# Designing an antibody against a DUF4325 domain-containing protein

An arginine on a target helix meets a histidine and two aspartates of the starting antibody. The target is a DUF4325 domain-containing protein from unclassified Elusimicrobiota, and the binder is an Fv, numbered sequentially along each chain. Structures and changes in binding are all computed here, with nothing measured at the bench.

Target sequence: MTSSDGIKTQLKIKDLCGRSTVTRQDGKKVYRVIIKHWDKVDRIEVDFGNLTIASVSFLDEAVGQLALRYTRNEFASKIKLCRITHRDKRLLNDIITSRYRQRRKKNRI

Starting antibody: VH: EVQLVESGGGLVQPGGSLRLSCAASEFTFSDYAMSWVRQAPGKGLEWVSVIHDDGDTNYADSVKGRFTISRDSSKNTLYLQMNSLRAEDTAVYYCARGYPPTYLDYWGQGTLVTVSS VL: DIQMTQPPSPLFASVGDRVTITCRASQSIRKGLAWYQQKPGKAPKLLIYKASNLYSGVPSRFSGSGSETEFTLTISSLQPDDFATYYCQQVYDDVSTFGQGTKVEIK

Here is the predicted structure of the unmutated complex.
Amino acid sequence: MTSSDGIKTQLKIKDLCGRSTVTRQDGKKVYRVIIKHWDKVDRIEVDFGNLTIASVSFLDEAVGQLALRYTRNEFASKIKLCRITHRDKRLLNDIITSRYRQRRKKNRI
Amino acid sequence: EVQLVESGGGLVQPGGSLRLSCAASEFTFSDYAMSWVRQAPGKGLEWVSVIHDDGDTNYADSVKGRFTISRDSSKNTLYLQMNSLRAEDTAVYYCARGYPPTYLDYWGQGTLVTVSS
Amino acid sequence: DIQMTQPPSPLFASVGDRVTITCRASQSIRKGLAWYQQKPGKAPKLLIYKASNLYSGVPSRFSGSGSETEFTLTISSLQPDDFATYYCQQVYDDVSTFGQGTKVEIK
Repeated sequence: MTSSDGIKTQLKIKDLCGRSTVTRQDGKKVYRVIIKHWDKVDRIEVDFGNLTIASVSFLDEAVGQLALRYTRNEFASKIKLCRITHRDKRLLNDIITSRYRQRRKKNRI
Repeated sequence: EVQLVESGGGLVQPGGSLRLSCAASEFTFSDYAMSWVRQAPGKGLEWVSVIHDDGDTNYADSVKGRFTISRDSSKNTLYLQMNSLRAEDTAVYYCARGYPPTYLDYWGQGTLVTVSS
Repeated sequence: DIQMTQPPSPLFASVGDRVTITCRASQSIRKGLAWYQQKPGKAPKLLIYKASNLYSGVPSRFSGSGSETEFTLTISSLQPDDFATYYCQQVYDDVSTFGQGTKVEIK
């Protein structure tokens, strides 16, 4: 494999969840699919197109929880967020930052 | 092509201060994590610090509290403020671009810092 | 901090040899490993990222393998341009570390 991006897969949230308005439970479904593919591909493109995000808990459940399981560098190298609004990206960044701090506290010796 | 040019190195006495600059061009500077890596004469590479695209920073224990990484995206310039310098800080200092996000794909030519009485 | 250990230098080899350089991490770094090549007086060059991905423009004789704690850089047929020092770097943790380097010298 000589590509800088390697093997990619696209996860279109609307197609996976079957609706435009997504909730906390939809977030858990997105998370499970991300985890299922994590070790099988080099890049996961998470596509937020044509969505209305009903609550911040969707962002946390779908993507934010990855920051508890993976390091900042692992997340950034694996996940590409596509077609996310500025508002939702800001909210997600805040969630991710909080989860990295939580993980660092848990791992301190 | 991506270019990184370090400057600000020189001779400084122990306890002194120095600020290194790294001028970046030919890429969208604000989209990348940027790092400093140093190499003492005849020695290996030592990671020093990173500043991420969101402004979060991390430091090697050997420099924490004495060095501050920062950047000015309006000037496409990365900085390393080095205070309380010690003889063991003597090294060539490289700036490097991270992608994705901290694999160092482009490096400058380095600038020499010598800390000596 | 995560310690990265490379074998003692130098490693002697001849043109045409298959050269294997190893790197061991003090704890699991999954696939968060890079390999760099450095020649005297020059900045390092990225060869391999994510343990096994070849960086753009790097000759295909270079390959990387491994995960968790044990990693290998392989040069399938050593060329004159490949005599250099090779460093591994873990980029798994927020605080990154390099191995001490392995110098490949002519036999």

The arginine is target R72, and the site also includes helical N73, E74, A76 and S77 and loop residues D42 and T71. Each variant is compared with the parent sequence, the best design up to that point.

## Heavy-chain T102V + light-chain L54F

Problem: Heavy-chain T102 in CDR-H3 hydrogen-bonds to target N73, while light-chain L54 in CDR-L2 grazes target M1 and S3. What do T102V + L54F do?

Solution: The pair is predicted to be advantageous and becomes the parent sequence. V102 packs against N73, while F54 rests on M1 and forms a backbone-to-backbone hydrogen bond with target S4. Added nonpolar contact may help, though this variant cannot separate the swaps.

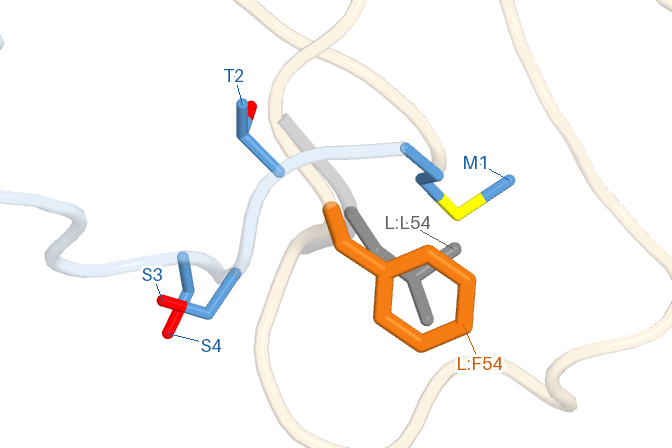
Light-chain L54F beside target M1 to S4, with the old side chain gray, the new one orange and target residues blue. The close-ups each come from a single predicted structure, whose polar contacts are dashed; the text counts only contacts that most of the models share.

## Light-chain F54L

Problem: Light-chain F54 contacts target M1 and S4. What happens when leucine returns?

Solution: The reversal is predicted to be tolerated, and F54 stays. Leucine only brushes S4, so the ring's contacts seem dispensable, and heavy-chain T102V probably accounts for the earlier gain.

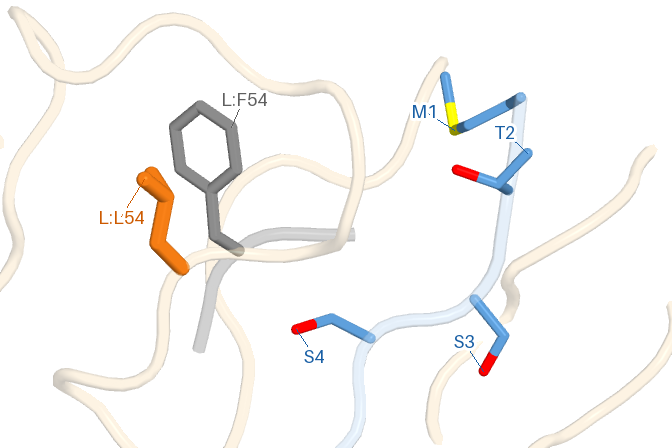
Light-chain F54L beside target M1 to S4.

## Light-chain S52D + Y92K

Problem: Light-chain S52 skims target T2. Y92, in CDR-L3, lies against target T71 and E74, bonds to T71 through its backbone and hydrogen-bonds to target R103. How do two charged replacements fare?

Solution: Together they are predicted to be damaging and are dropped. D52 has no lasting contact. K92 keeps the T71 and E74 contacts but loses R103, and light-chain R30 loses its bond to the target R69 backbone. These losses may matter, but neither swap can be blamed individually.

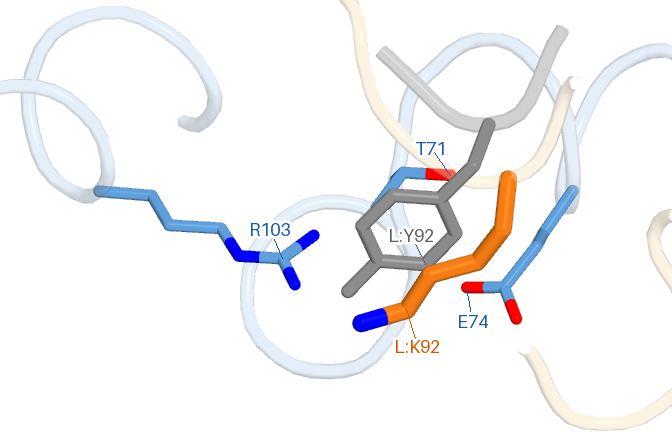
Light-chain Y92K with target T71, E74 and R103.

## Heavy-chain V102L

Problem: Heavy-chain V102 sits against target N73. What does one more carbon do?

Solution: Leucine is predicted to be damaging, so valine remains. L102 still packs against N73 and adds a backbone hydrogen bond, but the pose shifts. Heavy-chain Y99 reaches target M1, heavy-chain P101 trades target A76 for R72, and light-chain K50 loses its bonds to the backbone of target D42 and S77. The extra bulk probably displaces the antibody.

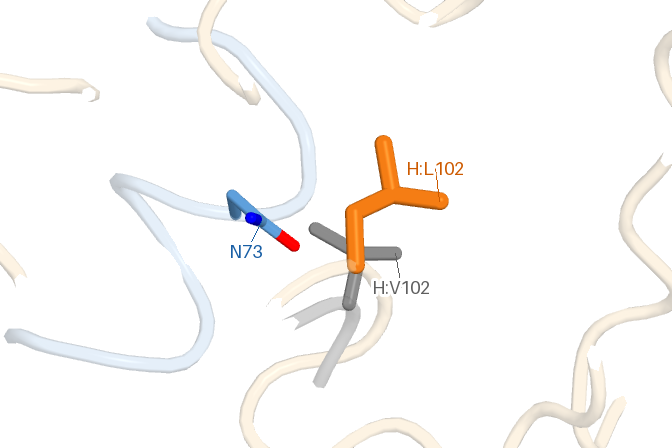
Heavy-chain V102L at target N73, with the old binder laid onto the new pose.

## Light-chain F54Y

Problem: Light-chain F54 packs against target M1 and bonds to the target S4 backbone. Does a hydroxyl on the ring matter?

Solution: Tyrosine is predicted to be tolerated, leaving the parent sequence unchanged. The backbone bond survives while the M1 packing goes, again suggesting that M1 contributes little.

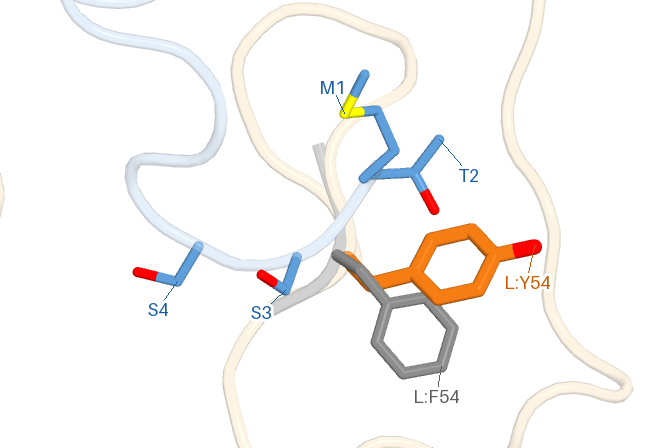
Light-chain F54Y beside target M1 to S4.

## Heavy-chain V102Y + light-chain N53Y

Problem: Heavy-chain V102 contacts target N73, and light-chain N53 in CDR-L2 lightly touches target T2 and D42. What follows from tyrosine at both positions?

Solution: This variant is predicted to be damaging and is set aside. Y102 packs against target R72 and N73, Y53 packs and hydrogen-bonds with D42, and light-chain D94 gains a salt bridge to R72. However, light-chain K50 loses its bond to the D42 backbone, as with V102L. Bulk at heavy-chain 102 is a plausible cause, though it is not isolated here.

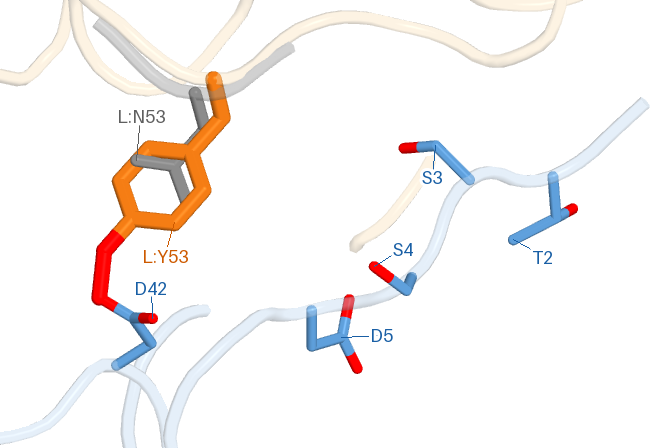
Light-chain N53Y with target T2 to D5 and D42.

## Light-chain N53D + F54I

Problem: Light-chain N53 is just within reach of target T2 and D42, and neighbouring F54 contacts target M1 and S4. How does an acid paired with a branched side chain fare?

Solution: The prediction is that these swaps are damaging, and neither is kept. D53 puts a negative charge near D42, and I54 scarcely meets M1. Light-chain K50 loses its bond to the D42 backbone and its hold on target S77. Repulsion between the acids is a likely factor, although isoleucine may contribute.

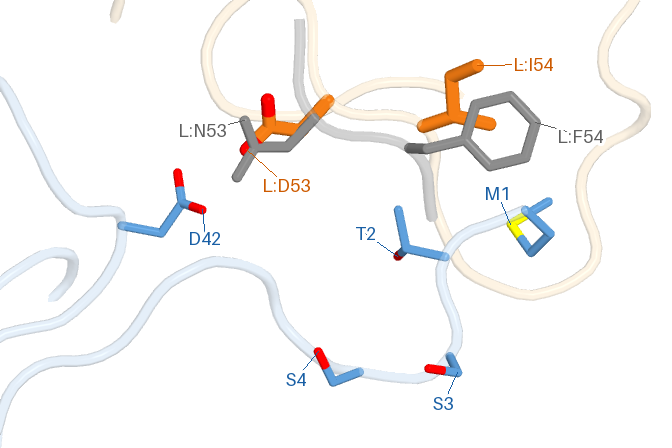
Light-chain N53D + F54I with target M1 to S4 and D42.

## Light-chain R30K

Problem: Light-chain R30 in CDR-L1 forms a salt bridge with target E74 and hydrogen-bonds to the target R69 backbone, close to positively charged target R103. Can lysine stand in?

Solution: Despite the conserved charge, R30K is predicted to be severely damaging, and arginine stays. K30 keeps the salt bridge but loses R69. Arginine's broad guanidinium group can probably serve both partners in a way that lysine's single amine cannot.

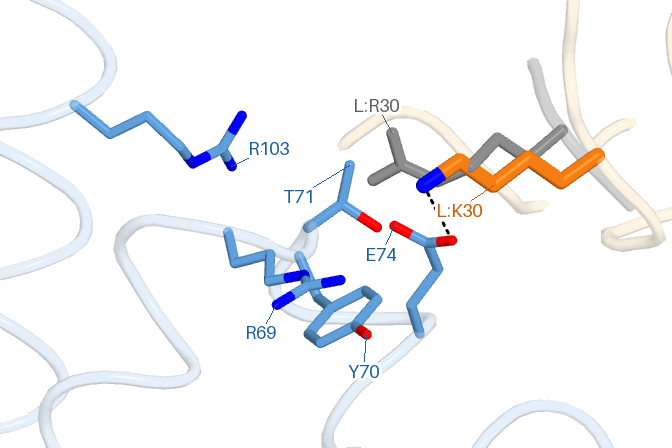
Light-chain R30K with target R69, Y70, T71, E74 and R103.

## Light-chain N53W

Problem: Light-chain N53 makes only glancing contact with target T2 and D42. What does tryptophan do here?

Solution: N53W is predicted to be advantageous and enters the parent sequence. The indole lies against target G6, I7 and D42, while light-chain framework residue Y49 gains packing and a hydrogen bond with D42. The broad ring probably covers loop surface that asparagine leaves unused.

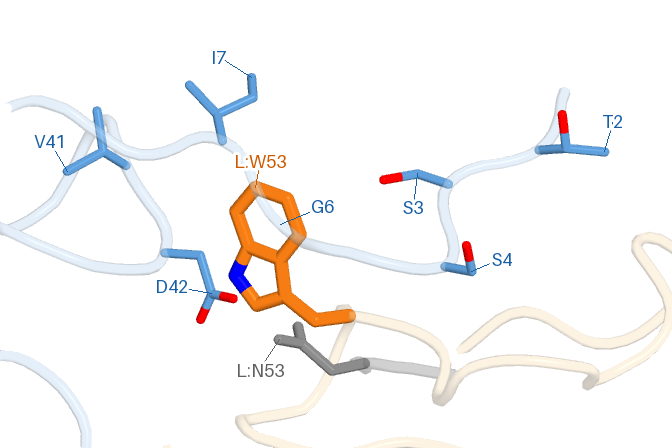
Light-chain N53W among target residues including G6, I7, V41 and D42.

## Heavy-chain D56E + light-chain W53R

Problem: Heavy-chain D56 in CDR-H2 packs against target R72 and forms a salt bridge with it. Light-chain W53 covers target G6, I7 and D42. How do a longer acid and an arginine compare?

Solution: Both are discarded, as the combination is predicted to be damaging. E56 hardly contacts R72. R53 forms a salt bridge with D42, but the ring's packing disappears, along with light-chain Y49's contacts and light-chain K50's salt bridge to D42. One new charge pair apparently cannot repay the losses at both sites.

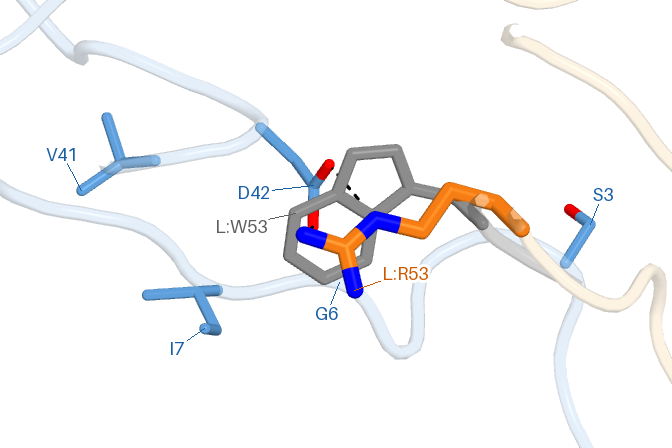
Light-chain W53R with target S3, G6, I7, V41 and D42.

## Heavy-chain H52W + D54N

Problem: In CDR-H2, heavy-chain H52 rests against target R72 and D54 forms a salt bridge with it. What comes of a larger ring and a neutral amide?

Solution: These swaps are predicted to be advantageous, and both are carried forward. W52 spans R72 and target A76, while N54 hydrogen-bonds to R72. Heavy-chain Y103 replaces P101 against target S77, and light-chain F54 loses packing with target T2 and S3. Wider aromatic contact may outweigh the lost salt bridge, but the credit belongs to the pair.

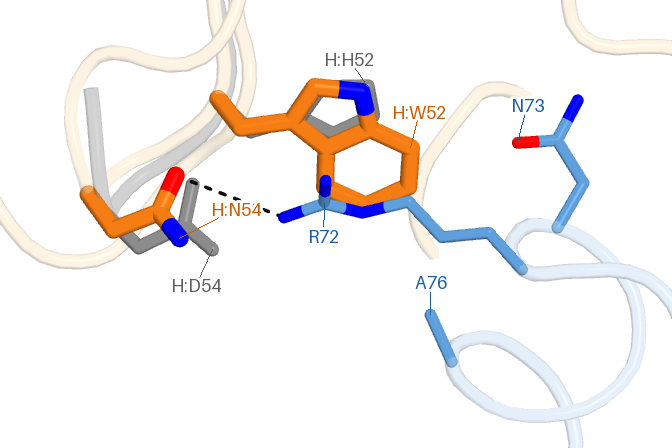
Heavy-chain H52W + D54N with target R72, N73 and A76.

## Light-chain Y92S

Problem: Light-chain Y92 packs against target T71 and E74 and bonds to T71 through its backbone. What happens with a much smaller side chain?

Solution: Serine is predicted to be highly damaging, so Y92 is retained. The backbone bond persists and heavy-chain W52 gains contact with target N73, but the packing at position 92 vanishes. The ring's coverage of T71 and E74 therefore seems important.

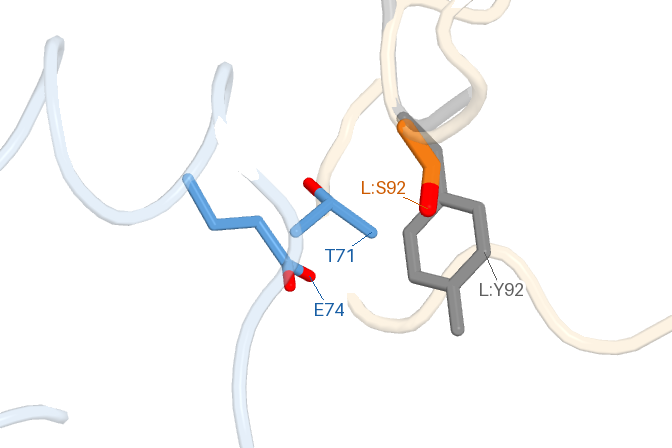
Light-chain Y92S with target T71 and E74.

## Light-chain D93E

Problem: Light-chain D93 in CDR-L3 hydrogen-bonds to target N73 through its backbone. Does the length of the acid matter?

Solution: The swap is predicted to be tolerated, and the parent sequence keeps D93. Glutamate makes the same bond, presumably because it does not involve the side chain.

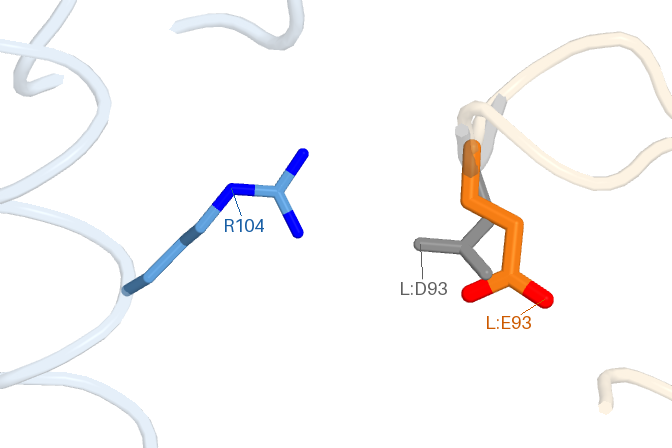
Light-chain D93E with target R104.

## Heavy-chain W52Y + D56T

Problem: Heavy-chain W52 covers target R72 and A76, while D56 packs and pairs its charge with R72. How do tyrosine and threonine fare?

Solution: The variant is predicted to be damaging and goes no further. Y52 keeps R72 and hydrogen-bonds to target N73 but loses A76, and T56 only grazes R72. Heavy-chain P101 replaces Y103 against target S77. Light-chain D94 gains packing and a salt bridge with R72, apparently too little to offset the losses from the two swaps.

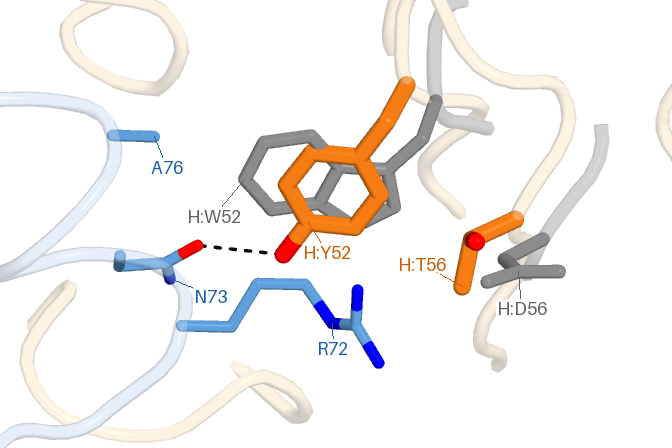
Heavy-chain W52Y + D56T with target R72, N73 and A76.

## Heavy-chain N54R + light-chain K50Y

Problem: Heavy-chain N54 hydrogen-bonds to target R72. Light-chain K50 in CDR-L2 bonds to the backbone of target D42 and S77, forms a salt bridge with D42 and packs against S77, near positive target R43 and K78. What do arginine and tyrosine change?

Solution: This pair is predicted to be strongly damaging and is not adopted. R54 finds no stable partner. Y50 hydrogen-bonds to target D39 and packs against D39 and K78, while light-chain W53 loses target G6 and I7. Losing the lysine's network is probably costly, though placing arginine near R72 may also hurt.

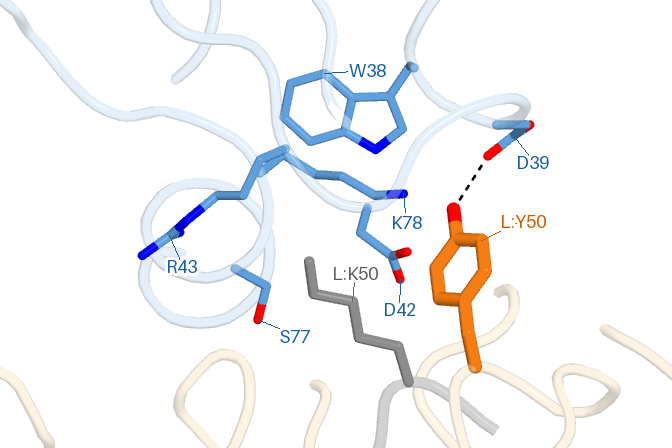
Light-chain K50Y with target W38, D39, D42, R43, S77 and K78.

## The final design

The best design carries heavy-chain H52W + D54N + T102V and light-chain N53W + L54F. It is predicted to bind far better than the starting antibody, with a confidently modelled interface.

Final antibody: VH: EVQLVESGGGLVQPGGSLRLSCAASEFTFSDYAMSWVRQAPGKGLEWVSVIWDNGDTNYADSVKGRFTISRDSSKNTLYLQMNSLRAEDTAVYYCARGYPPVYLDYWGQGTLVTVSS VL: DIQMTQPPSPLFASVGDRVTITCRASQSIRKGLAWYQQKPGKAPKLLIYKASWFYSGVPSRFSGSGSETEFTLTISSLQPDDFATYYCQQVYDDVSTFGQGTKVEIK

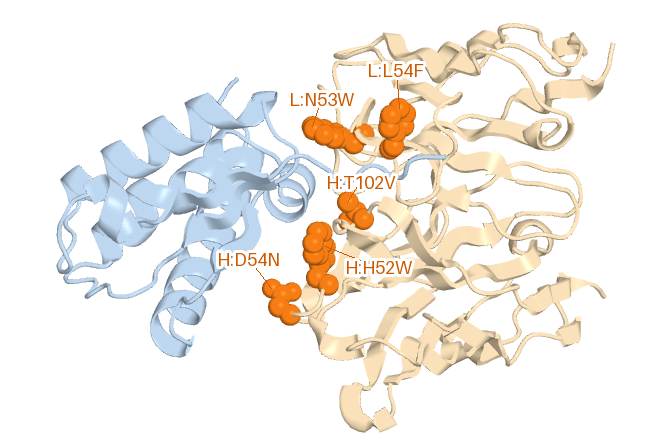
The whole final complex, with the target pale blue, the binder pale orange and side chains that differ from the start as orange spheres.

## What this target wants from a binder

Around target R72 and A76, the predictions favor heavy-chain W52 together with N54 and the short acid D56. Against target N73, they favor a compact valine at heavy-chain 102. Target E74 and its neighbours are best served by light-chain R30, which also reaches the R69 backbone, and by the ring of light-chain Y92. Near target D42, the preferred arrangement is light-chain K50 bridging to S77, with W53 covering G6 and I7. Light-chain 54 accepts leucine, phenylalanine or tyrosine, and light-chain 93 accepts either acid.

The predictions argue most clearly against lysine at light-chain 30, serine at light-chain 92 and leucine at heavy-chain 102. With less certainty, because the swaps come in pairs, they also discourage a charge at light-chain 53 and replacing light-chain K50 or heavy-chain D56.